The target is a bacterial KTSC domain-containing protein.

Target sequence: MEQYANLNGHSGVMRYEISEDAIEIIFNDRSTYLYNAEKPGVKAVAEMQRLARIGMGLETYIQRHVRSDYFRKIR

Starting antibody Fv, numbered sequentially along each chain: VH: EVQLVQSGAEVKKPGESLKISCKGSGYTLTYVAFGWVRQMPGKGLEWMGDIYLRFKMKYYSEKFKVQVTISADKSISTAYLQWSSLKASDTAMYYCARDVRKRGNALDYWGQGTLVTVSS VL: DIVMTQTPLSLSVTPGQPASISCRSSQSLLDDGGKNYLHWYLQKPGQSPQLLIYEASNRFEGVPDRFSGSGSGTDFTLKISRVEAEDVGVYYCMQSLQLPLTFGQGTKVEIK

Here is the predicted structure of the unmutated complex.
Amino acid sequence: MEQYANLNGHSGVMRYEISEDAIEIIFNDRSTYLYNAEKPGVKAVAEMQRLARIGMGLETYIQRHVRSDYFRKIR
Amino acid sequence: EVQLVQSGAEVKKPGESLKISCKGSGYTLTYVAFGWVRQMPGKGLEWMGDIYLRFKMKYYSEKFKVQVTISADKSISTAYLQWSSLKASDTAMYYCARDVRKRGNALDYWGQGTLVTVSS
Amino acid sequence: DIVMTQTPLSLSVTPGQPASISCRSSQSLLDDGGKNYLHWYLQKPGQSPQLLIYEASNRFEGVPDRFSGSGSGTDFTLKISRVEAEDVGVYYCMQSLQLPLTFGQGTKVEIK
Repeated sequence: MEQYANLNGHSGVMRYEISEDAIEIIFNDRSTYLYNAEKPGVKAVAEMQRLARIGMGLETYIQRHVRSDYFRKIR
Repeated sequence: EVQLVQSGAEVKKPGESLKISCKGSGYTLTYVAFGWVRQMPGKGLEWMGDIYLRFKMKYYSEKFKVQVTISADKSISTAYLQWSSLKASDTAMYYCARDVRKRGNALDYWGQGTLVTVSS
Repeated sequence: DIVMTQTPLSLSVTPGQPASISCRSSQSLLDDGGKNYLHWYLQKPGQSPQLLIYEASNRFEGVPDRFSGSGSGTDFTLKISRVEAEDVGVYYCMQSLQLPLTFGQGTKVEIK
């Protein structure tokens, strides 16, 4: 699990873990979601992985382009 | 036809190691989780954990995460449940079942079960 | 963890009569997309569990239409319109909204 840099300072994303074609995200309310190439899809996951590493824009991207299209809710 | 075939019954002594298997066939889904469910004699069902063969992420019930190891070999579509040191309290039926998103992550197909008996 | 509570724990039914089993969850199983992550299973004597109903109300393939599921949120019901001898066994509800997956205690259905 990597700490999200939160360069904007206003994101609810706390931590993430990137794997081959997936990303797991922990939000500040402890909710945890798994996203992969099936949901929301290859392009969306690649962008989420990129934004997670940057530390800016990840939550906004999810809200605008992914919404509730997660693969699995972990917690 | 979807099938989950488990390894055969085991009779063991306390302290011995054990690895049981579950092989899936009859489907082409990429993101299948193989879950393990314990049923102690005369008791209900307990989910132990699962593993995704595709990206090797695995999740444990807190109760079981130090007691067993879940692993997989995706080249032969097989998941494993493993103990390093069995206890008499591990005597139970162990089911594998698959978890697919299209049915709301229901456990839609189940293996036949592997009876593990641990006694001195 | 989400706690699943079944009632009754045991049910003795005259053949041909209806049966009803209740399942209650400690938190809502309804997601933002309007799906309920609640499933029903039957374990016949000496057999593996088998899926009956998924997502509260959808019958799995091969399940007779005398089985129906209803409910939403925290309260769910499995109904058997006319119990047959082959319906004997233990019925479980299970939630898949989040990990760990959790089952109800089971309801044993017997023929009287």

All structures and binding effects described here are computed, not measured.

## Variant 1

Q: How does light-chain L99V compare with the starting design, the first reference?

A: It is predicted to weaken binding. This CDR-L3 leucine rests against target R72 and I74 and shares a backbone hydrogen bond with I74. The shorter valine may lose some packing, but the variant cannot be placed reliably on the target.

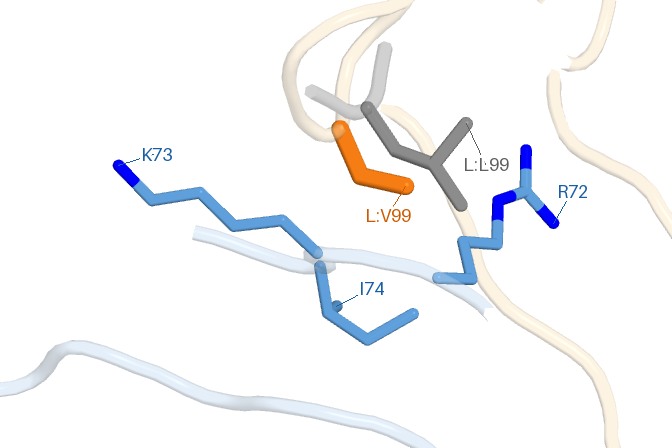
Light-chain L99V, with the old side chain in gray, the new one in orange, and target R72, K73 and I74 in blue. The close-ups each come from a single predicted structure, whose polar contacts are dashed; the description keeps to bonds found in a majority of the models.

## Variant 2

Q: What does heavy-chain Y59M do in CDR-H2?

A: The modelled interface deteriorates. Tyrosine hydrogen-bonds to target E24 and lies against I74. Methionine's placement is uncertain, but it lacks both the hydroxyl and the ring, which may explain the loss.

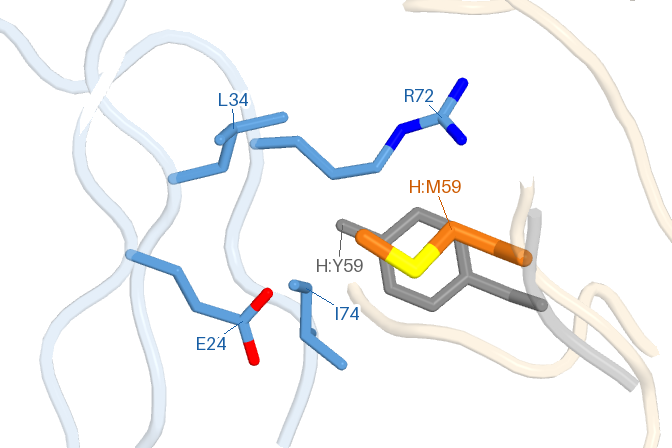
Heavy-chain Y59M with target E24, L34, R72 and I74.

## Variant 3

Q: How does light-chain Q98E fare in CDR-L3?

A: It is predicted to be deleterious. Glutamine sits against target R75, so a negative charge might seem attractive here. No dependable bound structure emerges, and the original contact does not explain the result.

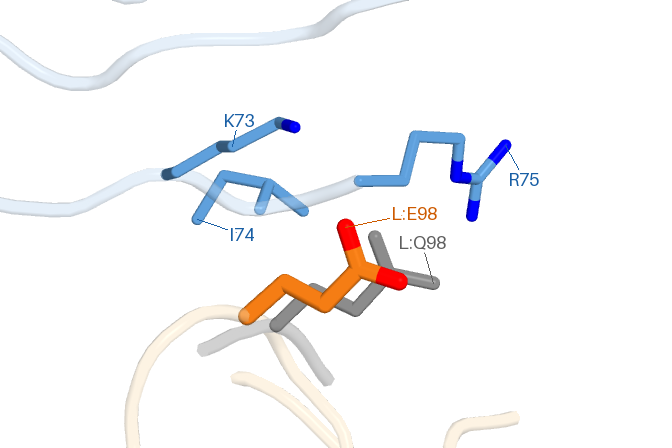
Light-chain Q98E with target K73, I74 and R75.

## Variant 4

Q: What follows from heavy-chain Y52F+R54K+R101Q?

A: The combination is predicted to destabilize the complex. In CDR-H2, Y52 hydrogen-bonds to target R72, and heavy-chain R54 forms a salt bridge with target D21. In CDR-H3, R101 hydrogen-bonds to the backbone of target Y70 and F71. Losing the hydroxyl and shortening both arginines could disturb these links, but the new geometry is unresolved and no single substitution can be blamed.

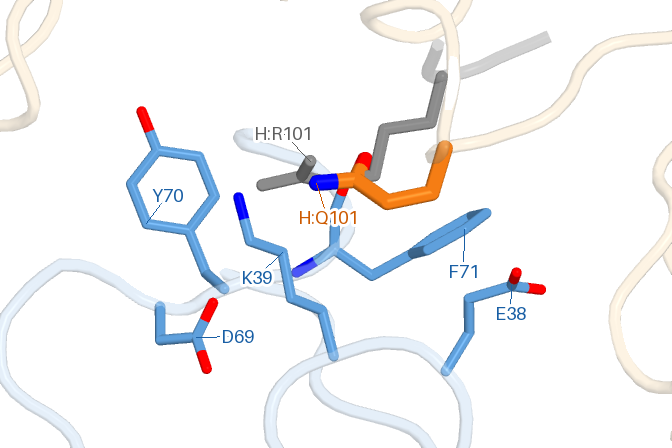
Heavy-chain R101Q with target E38, K39, Y70 and F71.

## Variant 5

Q: What about heavy-chain R101N alone?

A: It is predicted to be neutral, and the reference stands. Asparagine keeps the packing and backbone hydrogen bond with target F71, while giving up contacts with Y70 and K39. Removing a positive charge near target K39 may offset those losses.

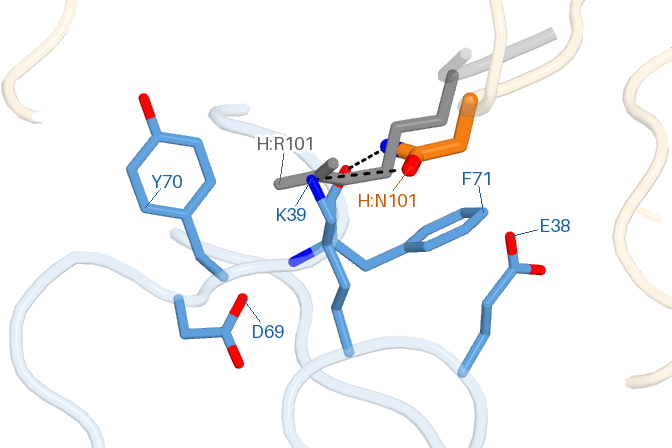
Heavy-chain R101N with target K39, Y70 and F71.

## Variant 6

Q: How does heavy-chain M57L+R101H perform together with light-chain L99T?

A: This set is predicted to be damaging. It alters heavy-chain M57's contact with target L34, heavy-chain R101's bonds to the target backbone, and light-chain L99's packing against target R72 and I74. Shorter side chains may reach these partners less well, though without a reliable structure or separate tests the cause stays open.

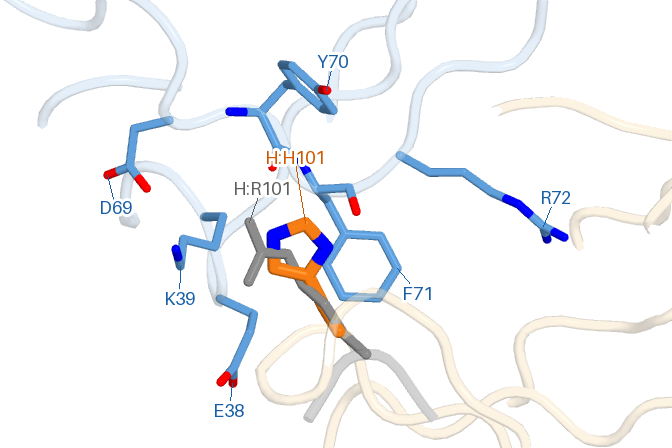
Heavy-chain R101H with target K39, Y70, F71 and R72.

## Variant 7

Q: What is the effect of heavy-chain M57F in CDR-H2?

A: The modelled interface improves, and this variant becomes the reference. Methionine contacts only target L34, whereas phenylalanine also reaches E17, S19 and E24. Its broad, flat ring probably covers these target strands more completely.

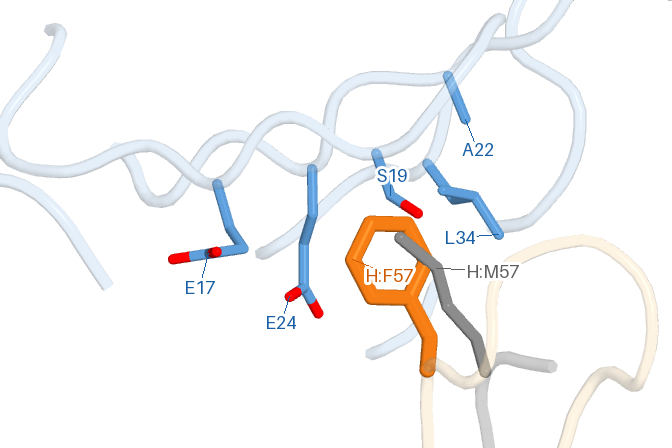
Heavy-chain M57F with target E17, S19, E24 and L34.

## Variant 8

Q: What happens with heavy-chain Y31A+D99G+R101T?

A: It is predicted to weaken binding greatly. In CDR-H1, Y31 hydrogen-bonds to target D21 and touches N36, E38 and F71. In CDR-H3, D99 forms a salt bridge with target R72. Alanine and glycine cannot reproduce these interactions, and threonine lacks arginine's reach. The losses plausibly accumulate, although the variant's binding mode is undetermined.

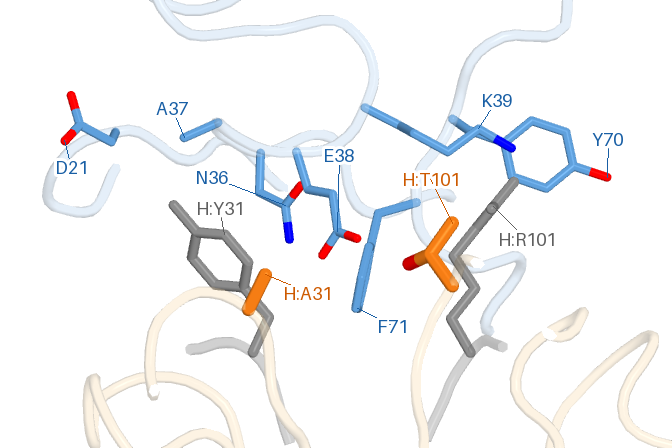
Heavy-chain Y31A+R101T with target D21, N36, E38, K39 and F71.

## Variant 9

Q: How does heavy-chain D99K compare with the reference?

A: It is predicted to be strongly deleterious. Lysine replaces an acidic partner of target R72 with a long, positively charged side chain. Repulsion or crowding is a likely cause, though no trustworthy complex is available to show it.

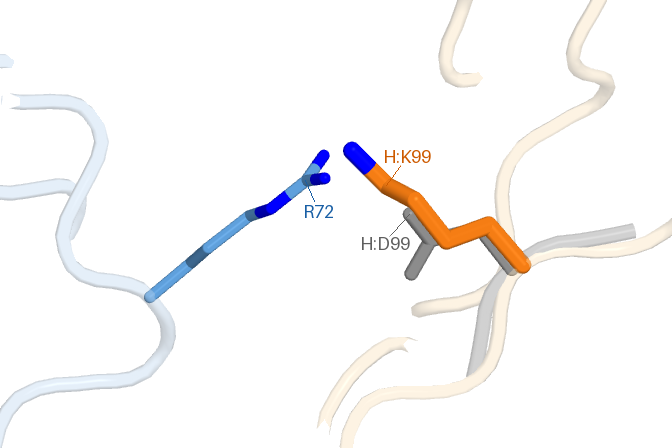
Heavy-chain D99K overlaid on the reference's pose, with target R72.

## Variant 10

Q: What does heavy-chain F57S do?

A: The modelled interface deteriorates sharply. The bound arrangement is uncertain, but serine is presumably too small to cover target E17, S19, E24 and L34 as the ring does.

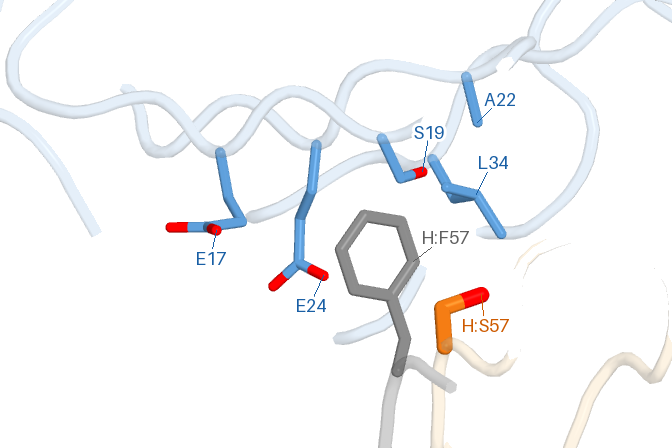
Heavy-chain F57S with target E17, S19, E24 and L34.

## Variant 11

Q: What does heavy-chain F57L do?

A: It is predicted to be highly damaging, and no clear binding mode emerges. Leucine remains hydrophobic but is branched and smaller than phenylalanine. This suggests that the surface around target S19 and L34 needs a ring's breadth as well as nonpolar character.

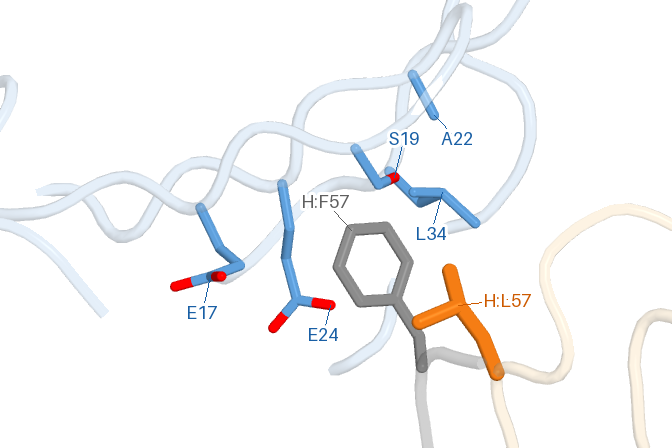
Heavy-chain F57L with target E17, S19, E24 and L34.

## Variant 12

Q: How does heavy-chain R54Y+F57Y+Y59L fare?

A: It is predicted to destabilize the complex. Heavy-chain Y54 makes no lasting contact in place of the salt bridge to target D21. Heavy-chain Y57 hydrogen-bonds to target E24 but packs only against L34, while heavy-chain L59 keeps target I74 and loses E24.

Elsewhere, heavy-chain N105 gains contact with target R72, but heavy-chain Y31 loses its hydrogen bond to target D21 and heavy-chain Y52 leaves target L34. The losses appear to outweigh the gains, with each substitution's share unknown.

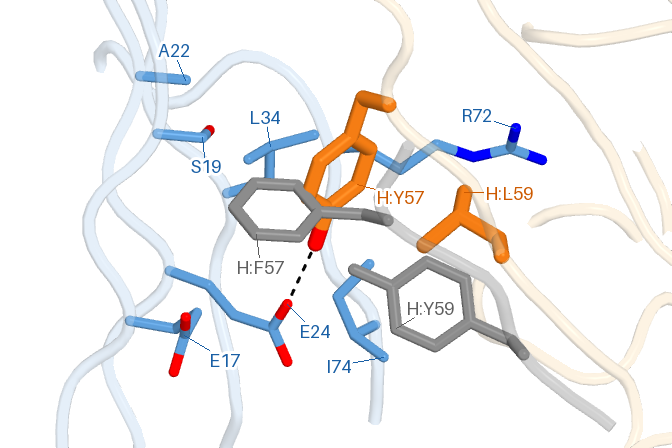
Heavy-chain F57Y+Y59L with target E17, S19, E24, L34 and I74.

## Variant 13

Q: What follows from heavy-chain N105H in CDR-H3?

A: It is predicted to strengthen binding and joins the reference. Asparagine only grazes target R72, whereas histidine lies against F71 and R72 and hydrogen-bonds to the F71 backbone. Heavy-chain R101 trades its own bond to that backbone for a salt bridge with target E38. A polar ring seems well suited to a site offering both packing and hydrogen bonding.

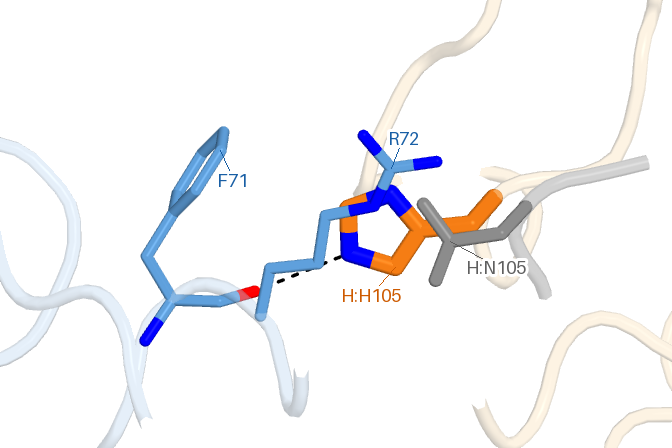
Heavy-chain N105H with target F71 and R72.

## Variant 14

Q: What does light-chain L99V do in the current reference?

A: It is predicted to be tolerated, and the reference is unchanged. Valine loses contact with target R72 but keeps the packing and backbone hydrogen bond with I74. The contrast with variant 1 suggests that heavy-chain F57 and H105 now make leucine's extra reach dispensable.

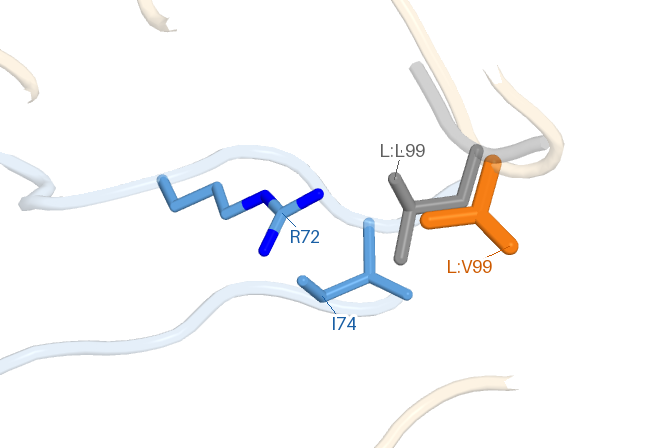
Light-chain L99V with target R72 and I74.

## Variant 15

Q: What happens when heavy-chain D50Y+Y52S accompanies light-chain L99V?

A: The set is predicted to weaken binding severely. In CDR-H2, Y50 merely rests against target R72 where aspartate forms a salt bridge. Heavy-chain S52 loses tyrosine's hydrogen bond to target R72 and its packing against L34 and F71. Light-chain V99 still holds target I74.

Neighboring contacts also shift, with heavy-chain F55 leaving target L34 and heavy-chain R101 swapping its salt bridge for backbone bonds. Since valine alone is tolerated, the heavy-chain pair is the likely cause.

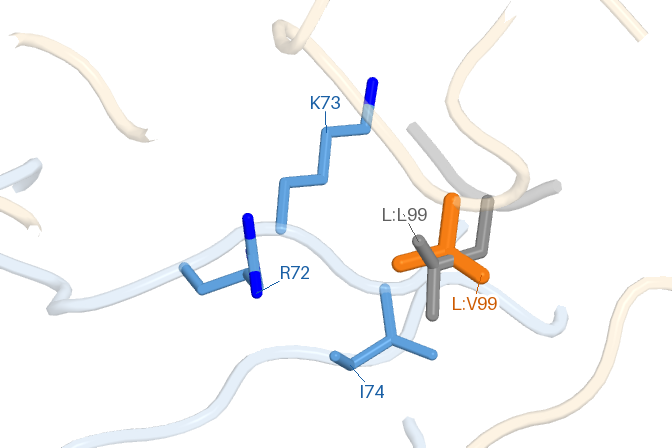
Light-chain L99V with target R72, K73 and I74.

## Variant 16

Q: What happens when heavy-chain L29S+D99L accompanies light-chain L99V?

A: The set is predicted to be beneficial, and all three substitutions enter the reference. In CDR-H1, S29 brushes target E38 where leucine has no stable contact. Heavy-chain L99 packs against target R72 instead of forming a salt bridge, and light-chain V99 keeps target I74 while releasing R72. Heavy-chain Y31 loses its packing against target D21.

Arginine's hydrocarbon stem can accept a nonpolar neighbor, so the new leucine may replace packing that the light chain gives up. No substitution can be credited individually.

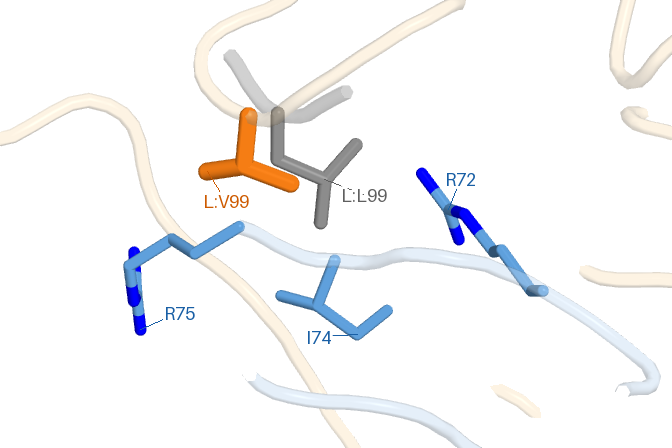
Light-chain L99V with target R72, I74 and R75.

## Variant 17

Q: What is the effect of heavy-chain D50N?

A: It is predicted to destabilize the complex greatly. Asparagine is similar in size but uncharged, and the salt bridge with target R72 dwindles to a faint touch. Heavy-chain L99 and R101 lose their packing against target R72 and E38, respectively. A new salt bridge from heavy-chain K74 to target E20 apparently cannot compensate, suggesting that R72 needs its acidic partner.

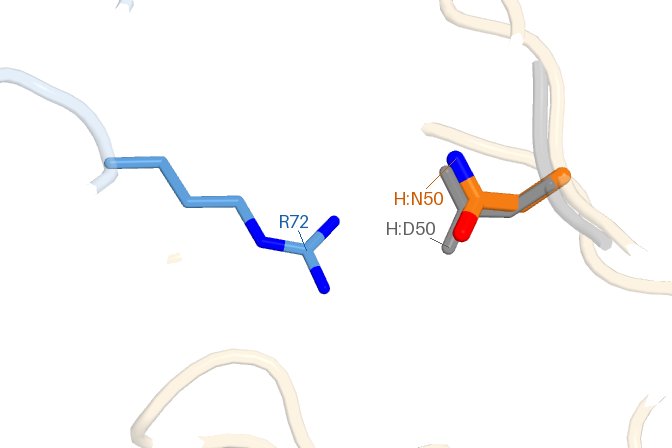
Heavy-chain D50N with target R72.

## What the predictions favor

The best design is variant 16, which carries heavy-chain L29S+M57F+D99L+N105H and light-chain L99V. It is predicted to bind far better than the starting design.

Final sequence: VH: EVQLVQSGAEVKKPGESLKISCKGSGYTSTYVAFGWVRQMPGKGLEWMGDIYLRFKFKYYSEKFKVQVTISADKSISTAYLQWSSLKASDTAMYYCARLVRKRGHALDYWGQGTLVTVSS VL: DIVMTQTPLSLSVTPGQPASISCRSSQSLLDDGGKNYLHWYLQKPGQSPQLLIYEASNRFEGVPDRFSGSGSGTDFTLKISRVEAEDVGVYYCMQSLQVPLTFGQGTKVEIK

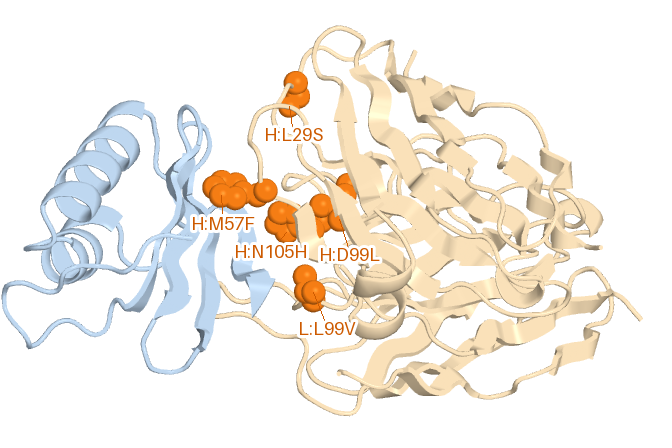
The final complex, with the target in pale blue, the binder in pale orange, and side chains that differ from the start as orange spheres.

The predictions favor surrounding target R72 with mixed chemistry from the heavy chain: an acid at 50, a hydrogen-bonding tyrosine at 52, and a histidine at 105 that also engages target F71. Heavy-chain position 99 accepts aspartate or, alongside its companion substitutions, leucine.

Across the target's strands, they favor phenylalanine at heavy-chain 57 and tyrosine at heavy-chain 59, with a nonpolar residue at light-chain 99 against target I74. Heavy-chain Y31 and R54 supply polar partners for target D21, although neither is tested alone. Heavy-chain 101 appears more flexible, accepting asparagine in the starting design.

The predictions argue against neutralizing heavy-chain D50, placing a positive charge at heavy-chain 99, removing the rings at heavy-chain 57 or 59, and introducing glutamate at light-chain 98.